# A nanobody against a Deinococcus DUF4242 protein

The target is a DUF4242 domain-containing protein from Deinococcus. Its site is mostly helical, with a hydrophobic patch bordered by polar side chains and a short loop.

Target sequence: MNVTRHYSDTRTAQGRVRFLIHAGRVSLKAEGPGWHHDSTHATLDEAAIFLAAVDQVPGDLYRQALDELDRQVQFDQTYSGAA

Starting nanobody (VHH, 126 residues): QVQLVESGGGLVQPGGSLRLSCAASGFIFPVYPMNWVRQPPGKGLEWVSGINFDGGITTYADSVEGRFTIIRDNDKKMVYLQMTSLKTEDTAVYYCAKDSRTAREPPGGLDTVDSEGQGTQVTVSS

Predicted starting complex, target first:
């Protein structure tokens, strides 16, 4: 049906955070040693806010995941006008 | 690139009111604290006010507490500064500023500002 877009994929020594877009929804997948999290959200904003509440995500991984999201948002803004 | 666009400045008499606006783009706005900072004529930057990611915590410099209110609208990606009882010493260029801290932390004031806009001039003169 709709193609899944890997919007961002952040890996550190402490775990991995992915934001996936499928059928207009955002899947948040976070994981590390002995833990994992899966959730679906209407927007990237909502998913990013929810990630702050996933206590198992270490601070460094959370920071890098947000940095990666911001870079992708800026990339989309730059290239959306260029087609 | 992070973009912060301030507006709403102007000339006002002492005791007057203004509302400053800031439109944000180029980052995931709702996960960052936001700040207002200002630069009075011939002086350095002063921190004015901060707001955490969801608006649950607001902080103010002593000089503006009780007169200024910081507000955010995460859906519209806007920050506001409602200013009342303005004084001549409030004359400054006001900047909207993104904090480098995140939703897990309150704003850090000037020490953690990582981006600001071009500013909007507020002049309080009798």
């Amino acid at each position: 049906m709709n193609v899944t877009r890997h919007y961002s994929d952040t890996r550190t020594a402490q775990g991995r955070v992915r934001f996936l877009i499928h059928a207009g929804r955002v899947s948040l997948k976070a994981e590390g040693p002995g833990w994992h999290h899966d959730s679906t959200h209407a927007t990237l904003d909502e998913a990013a806010i929810f990630l702050a509440a996933v206590d198992q995500v270490p601070g460094d991984l959370y920071r890098q995941a947000l940095d990666e999201l911001d870079r992708q948002v800026q990339f989309d803004q730059t290239y959306s006008g260029a087609a | 690139q992070v973009q912060l666009v301030e507006s709403g400045g102007g000339l006002v008499q002492p005791g007057g009111s203004l509302r400053l606006s800031c439109a944000a783009s180029g980052f995931i706005f709702p996960v960052y604290p936001m700040n207002w900072v200002r630069q009075p004529p011939g002086k350095g930057l002063e921190w004015v006010s901060g707001i955490n990611f969801d608006g649950g915590i607001t902080t103010y410099a002593d000089s503006v507490e009780g007169r200024f209110t910081i507000i955010r609208d995460n859906d519209k990606k806007m920050v506001y500064l409602q200013m009342t009882s303005l004084k001549t010493e409030d004359t400054a260029v006001y900047y909207c500023a993104k904090d480098s801290r995140t939703a897990r932390e309150p704003p850090g004031g000037l020490d953690t500002v990582d981006s600001e806009g071009q500013g909007t001039q507020v002049t309080v003169s009798s």

All structures and outcomes here are computed predictions, and none has been measured. Numbering is sequential along each chain and follows no antibody scheme.

Initially, binder I28, P30, V31 and T102 cover the patch, which includes target A48, I49, Y62, L66, L69 and V73. Binder Y32 and K77 pair with target D70 and D45 respectively, while binder R104 reaches the loop. Each variant is compared with its parent, the best design so far.

## 1. P106→G

Binder P106 has no stable contact with the target. The model suggests that P106→G may make the binder more potent than its parent, and the swap is carried forward. G106 also stays clear, but binder I28 gains contact with target L44. A more flexible loop may help the binder settle.

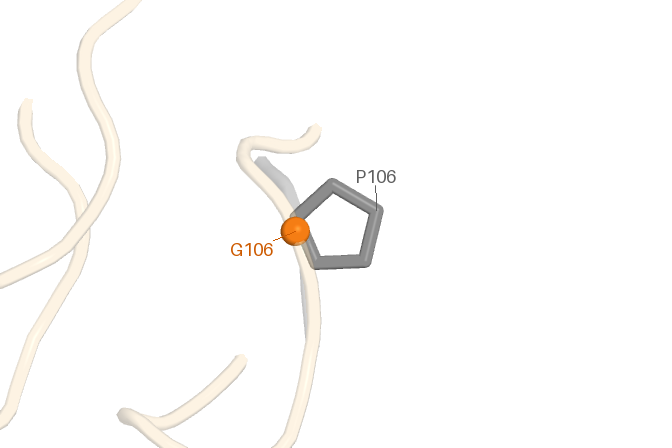
P106→G is shown with no target residue near enough to draw; close-ups have the old side chain gray, the new orange and target residues blue. In every panel, a dashed line is a polar contact in that particular model; only those that persist from model to model count as bonds in the text.

## 2. V31→I

Binder V31 nestles among target A48, I49 and L66. The V31→I swap is predicted to hurt binding. I31 keeps those partners and binder Q1 gains a backbone hydrogen bond to target Q74, but binder T102 leaves target Y62. The extra carbon probably crowds a snug space.

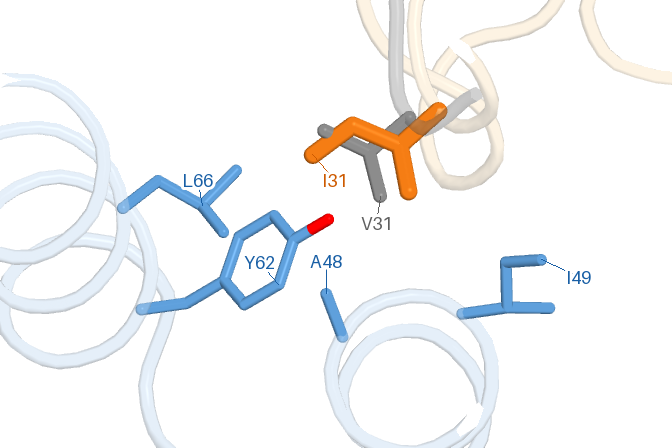
V31→I is shown with target A48, I49, Y62 and L66.

## 3. V31→Y

Tyrosine replaces the same binder valine beside target A48, I49 and L66. The variant's computed affinity decreases sharply. No reliable bound arrangement emerges, plausibly because the ring is too large for this space.

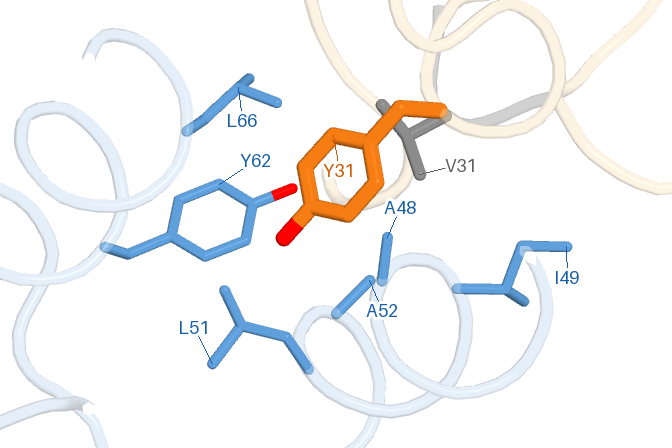
V31→Y appears with target residues including A48, I49 and L66.

## 4. E105→Y

Binder E105 only grazes target R63. Where E105→Y is made, predicted affinity falls steeply. Y105 finds no lasting partner. Contacts explain little here, although losing a negative charge near the arginine may matter.

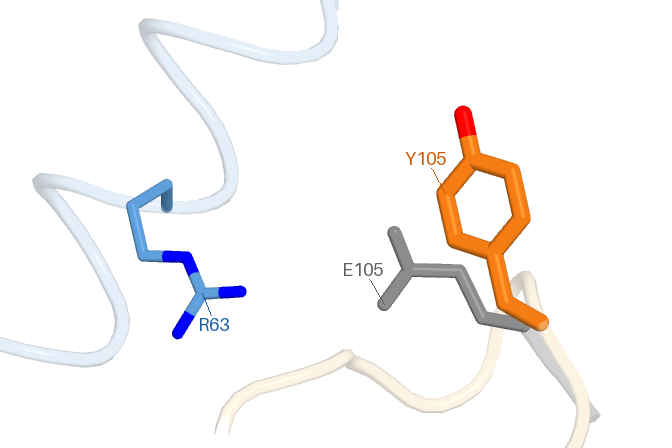
E105→Y is drawn with target R63.

## 5. V113→F

Binder V113 makes no consistent target contact. Carrying V113→F, the binder is predicted to underperform its parent. F113 makes none either. Binder G26, I28 and Y32 gain helix contacts, but binder R104 loses hydrogen bonds to target A52 and V54, suggesting an indirect disturbance.

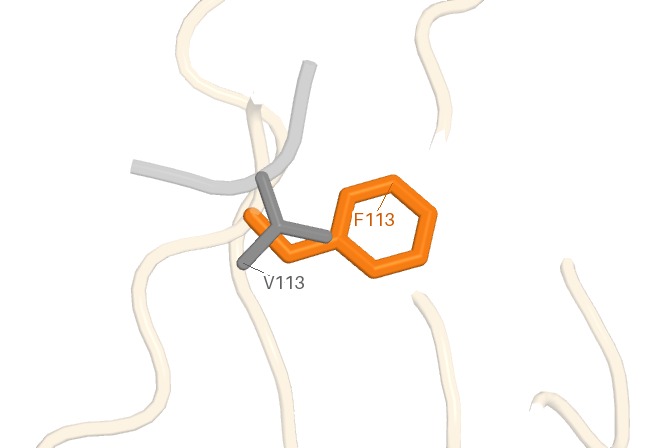
V113→F is shown with no target residue in drawing range.

## 6. I28→K

Binder I28 lies against target L44, L69 and V73, with a backbone hydrogen bond to D70. I28→K is expected to render the binder less potent. K28 retains the V73 and D70 contacts, meets target A48 and forms a salt bridge with D45, but leaves L44 and L69. The charge pair apparently cannot repay the lost hydrophobic packing.

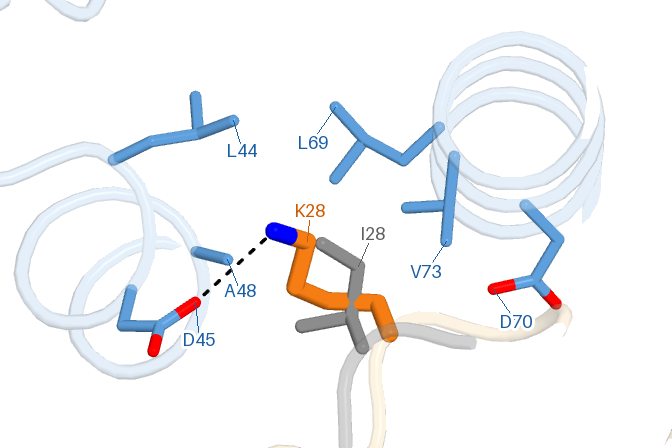
I28→K appears with target residues including L44, D45, L69 and V73.

## 7. G26→I

Binder G26 makes a backbone hydrogen bond to target Q74. The G26→I swap hurts modelled binding. I26 rests against Q74 without that bond, and binder I28 loses target L44. Glycine may permit a backbone shape that isoleucine resists.

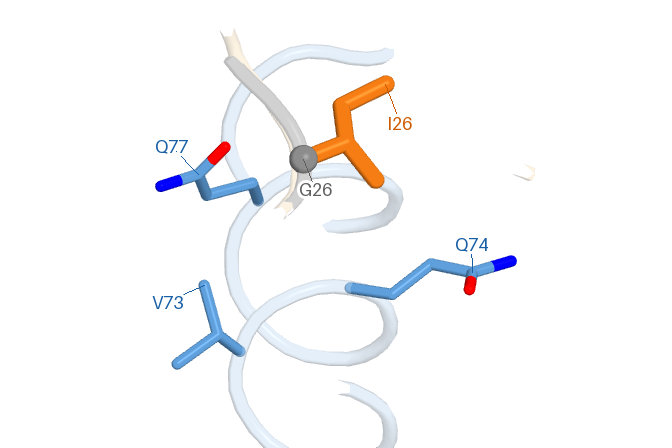
G26→I is shown with target V73, Q74 and Q77.

## 8. Y32→N, R101→E and R104→W

Binder Y32 hydrogen-bonds to target D70, binder R101 brushes target R63, and binder R104 bonds to the backbone of target A52, V54 and V57. With all three swapped, predicted affinity decreases greatly. The model cannot place the binder reliably, and this variant alone cannot apportion the blame.

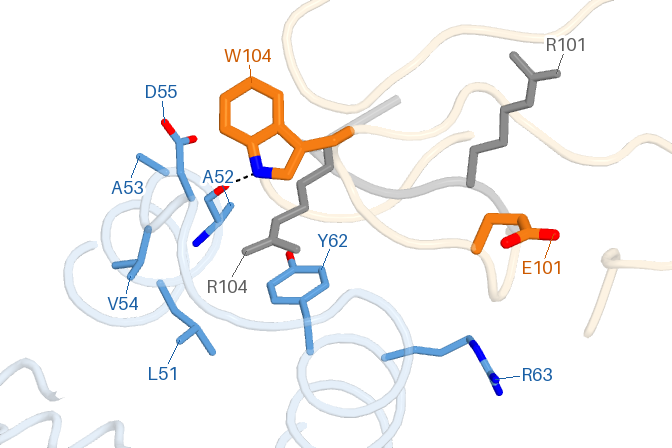
R104→W and R101→E appear with target residues including A52, V54, Y62 and R63.

## 9. R101→S

Binder R101 makes only glancing contact with target R63. Where R101→S is made, computed affinity drops. S101 has no persistent target contact, and the remaining contacts offer no clear explanation.

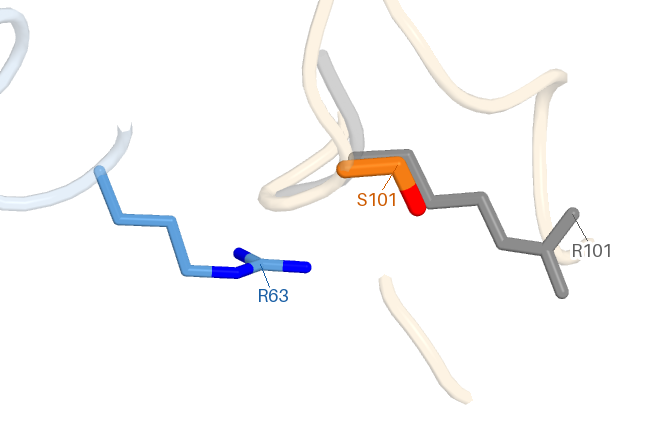
R101→S is drawn with target R63.

## 10. R104→L

Besides bonding to the target backbone, binder R104 presses against target A52 and Y62. The binder carrying R104→L underperforms its parent in predicted binding. L104 keeps that packing but loses the hydrogen bonds. Arginine's tip suits exposed carbonyl oxygens, and a hydrocarbon likely does only part of its job.

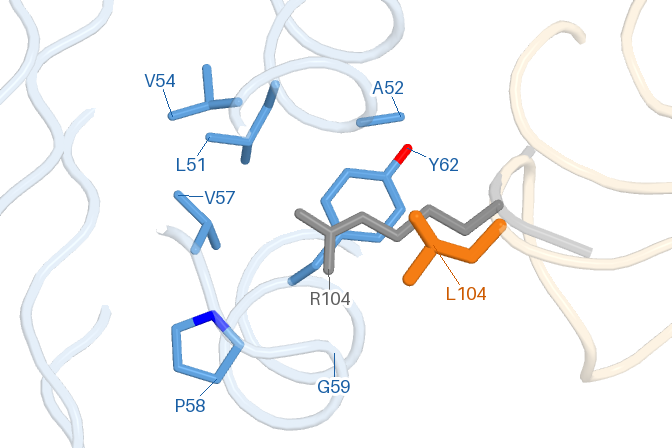
R104→L appears with target residues including A52, V54, V57 and Y62.

## 11. R104→Y

Tyrosine replaces the binder arginine that holds target A52, V54, V57 and Y62. In the model, R104→Y makes the binder less potent. Y104 sits against target A52 and A53, without the backbone bonds or Y62 contact. Its hydroxyl seems a poor substitute for arginine's spread of hydrogen-bond donors.

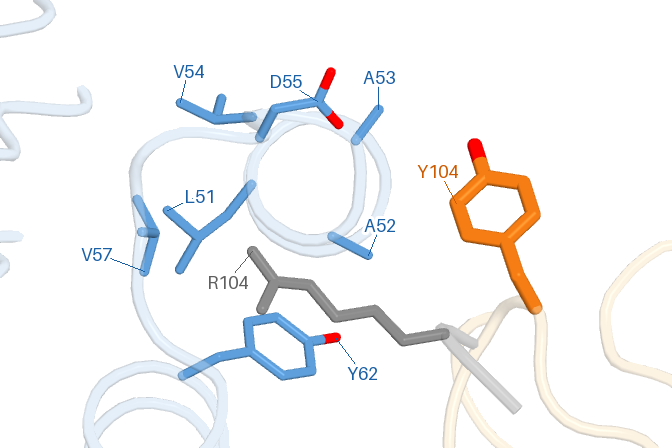
R104→Y is shown with target residues including A52, A53 and Y62.

## 12. R104→W

Binder R104, which spans the target loop and Y62, now becomes tryptophan with no accompanying swap. The change is predicted to hurt binding severely. W104 merely skims target A53, so its bulk probably forfeits both bonding and packing. This swap could suffice to explain variant 8.

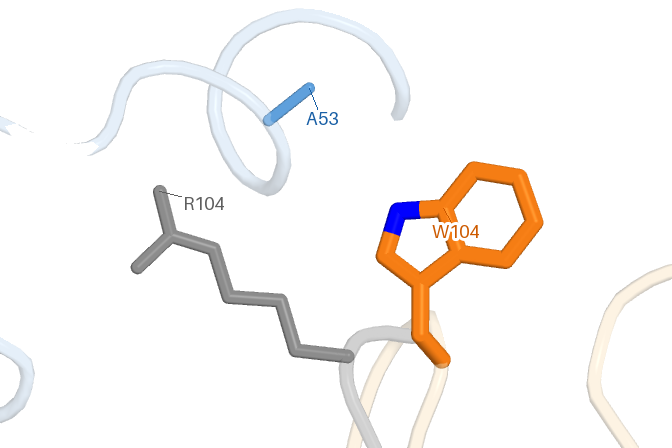
R104→W is shown with target A53, the old binder laid onto the new pose.

## 13. A103→Y

Binder A103 lightly touches target A52 and Y62. The A103→Y variant's modelled affinity decreases sharply. Y103 leans on A52, and binder I28 and Y32 gain target L66, so the contacts do not explain the loss. The large ring may strain the binder's loop.

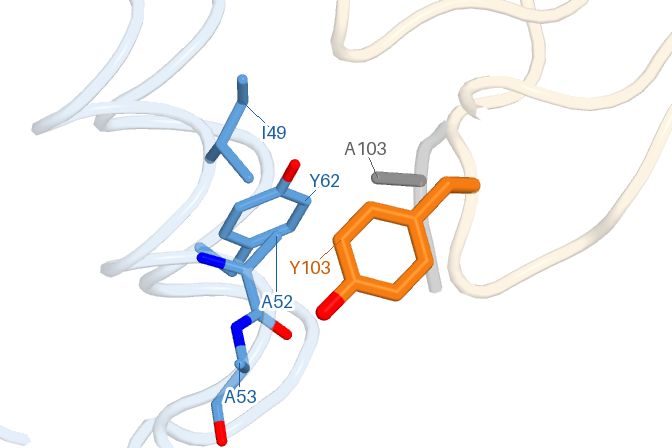
A103→Y is drawn with target I49, A52, A53 and Y62.

## 14. V31→G, R101→L and R104→Q

Binder V31 occupies the hydrophobic patch, binder R101 grazes target R63, and binder R104 grips the target loop. Where these swaps are combined, predicted affinity plunges. No dependable complex is modelled. Losing both packing and hydrogen bonds is a plausible cause, but the effects cannot be separated.

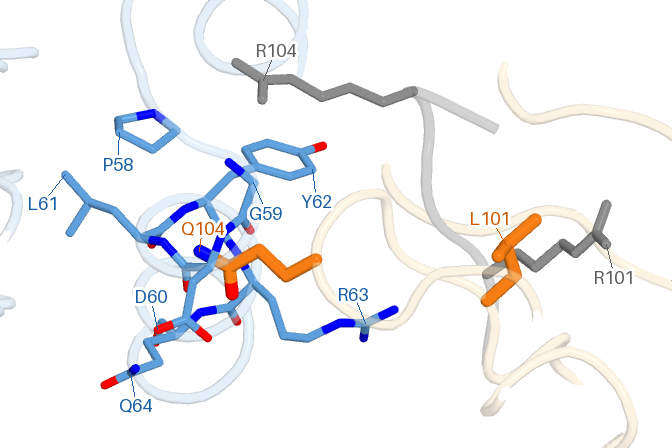
R104→Q and R101→L are laid onto the parent's pose, with target residues including G59, Y62 and R63.

## 15. Y32→P

Binder Y32 lies against target D70 and hydrogen-bonds to it. With Y32→P, the binder is predicted to fall far behind its parent. P32 holds no target contact, binder V31 loses target I49, and the salt bridge from binder K77 to target D45 breaks. Proline removes the ring and donor, and may also distort the loop.

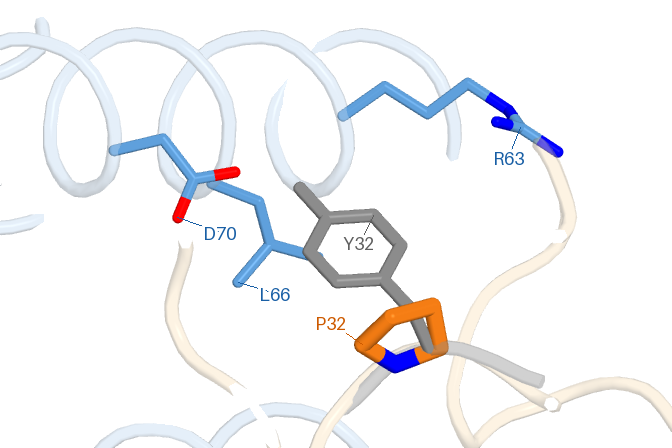
Y32→P is shown with target R63, L66 and D70.

## 16. F29→M, P30→A and E105→D

Binder F29 has no stable target contact, binder P30 rests on target D45 and I49, and binder E105 brushes target R63. Together, the swaps are predicted to render the binder more potent, and all are carried forward. A30 keeps proline's partners, while M29 and D105 have no lasting ones. Binder G26 gains a backbone hydrogen bond to target Q77, and binder F27 and I28 meet target D70 and D45 respectively. The loop may seat better, though no single swap can take the credit.

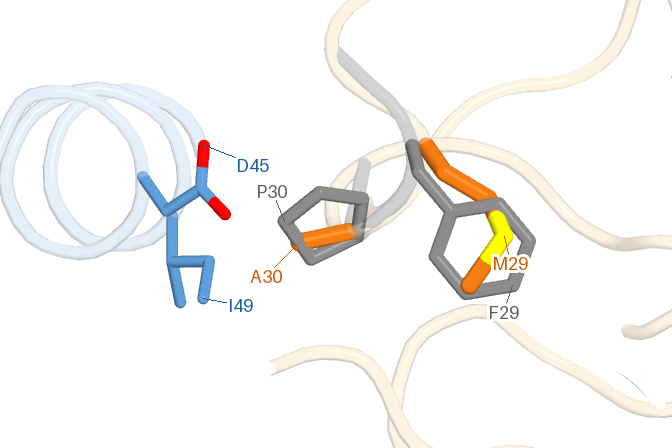
P30→A and F29→M appear with target D45 and I49.

## 17. P33→A

Binder P33 does not steadily touch the target. The P33→A swap helps predicted binding and joins the parent. A33 gains no contact, and binder Y32 eases away from target L66. Contacts do not explain the gain, which may reflect a relaxed backbone.

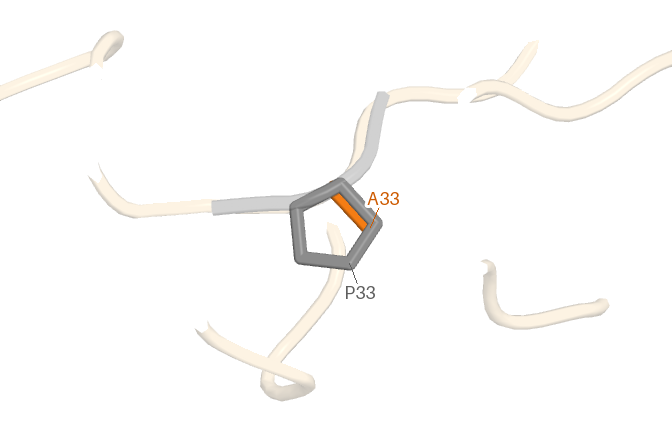
P33→A is shown with no target residue close enough to draw.

## 18. Y32→W

Binder Y32 still packs against and bonds to target D70. The Y32→W variant's computed affinity is roughly maintained, and the parent stays. W32 keeps both interactions and adds target L66, while binder A30 loses target D45. Unlike proline, tryptophan offers a ring and a donor, which probably preserves the role.

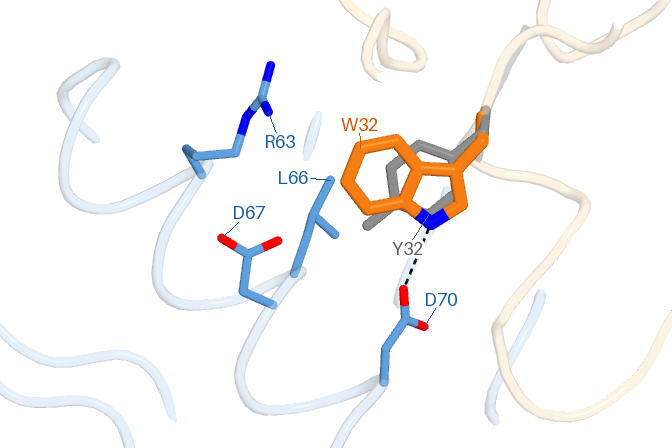
Y32→W is drawn with target R63, L66, D67 and D70.

## 19. A30→P

Binder A30 contacts target D45 and I49. Where A30→P restores proline, predicted affinity is about preserved, and the parent keeps alanine. P30 has the same partners, while a backbone hydrogen bond from binder G26 to target Q77 gives way to one from binder Q1 to target Q74. The gain in variant 16 therefore likely owes more to F29→M, E105→D or both.

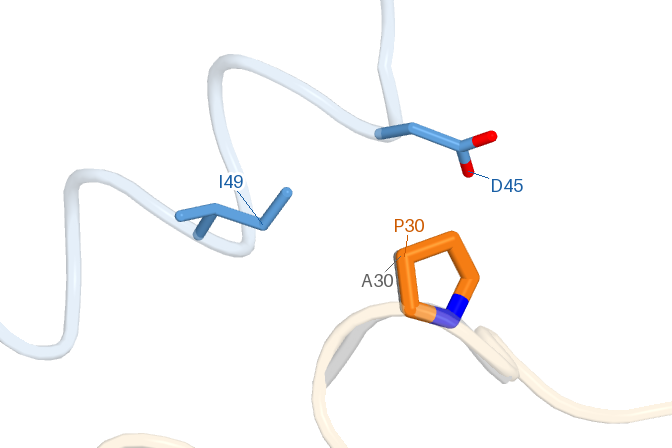
A30→P is shown with target D45 and I49.

## The resulting design

The best design is variant 17, carrying F29→M, P30→A, P33→A, E105→D and P106→G. It is predicted to bind far better than the start, with a confidently modelled interface.

Final sequence: QVQLVESGGGLVQPGGSLRLSCAASGFIMAVYAMNWVRQPPGKGLEWVSGINFDGGITTYADSVEGRFTIIRDNDKKMVYLQMTSLKTEDTAVYYCAKDSRTARDGPGGLDTVDSEGQGTQVTVSS

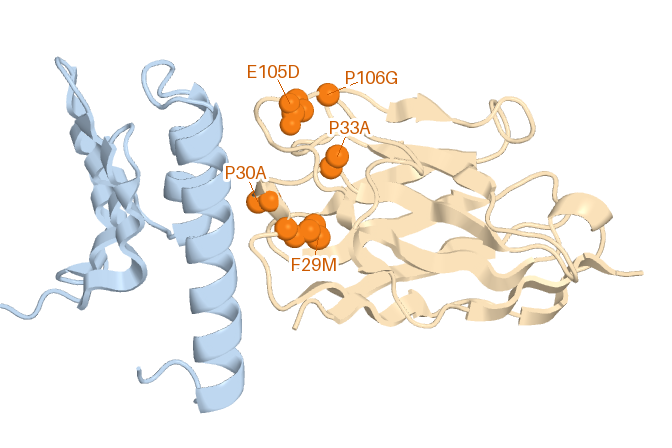
The final complex has the target pale blue, the binder pale orange and side chains that differ from the start as orange spheres.

## What this target wants

On the helical patch, the predictions favor hydrophobic isoleucine at binder position 28 and compact valine at 31, with alanine or proline at 30. At the polar edges, they favor glycine at binder 26 beside target Q74, an aromatic hydrogen-bond donor at binder 32 for target D70, and arginine at binder 104 for the target loop's backbone. Binder K77, S100 and T102 also contribute contacts, but are untested.

The predicted gains come mainly from residues beside the contact positions, notably replacing binder prolines 33 and 106 with small residues. The predictions also favor keeping binder R101 and an acidic residue at 105. They disfavor added bulk at binder 26, 31, 103 and 113, lysine at 28, proline at 32, and every tested replacement of R104.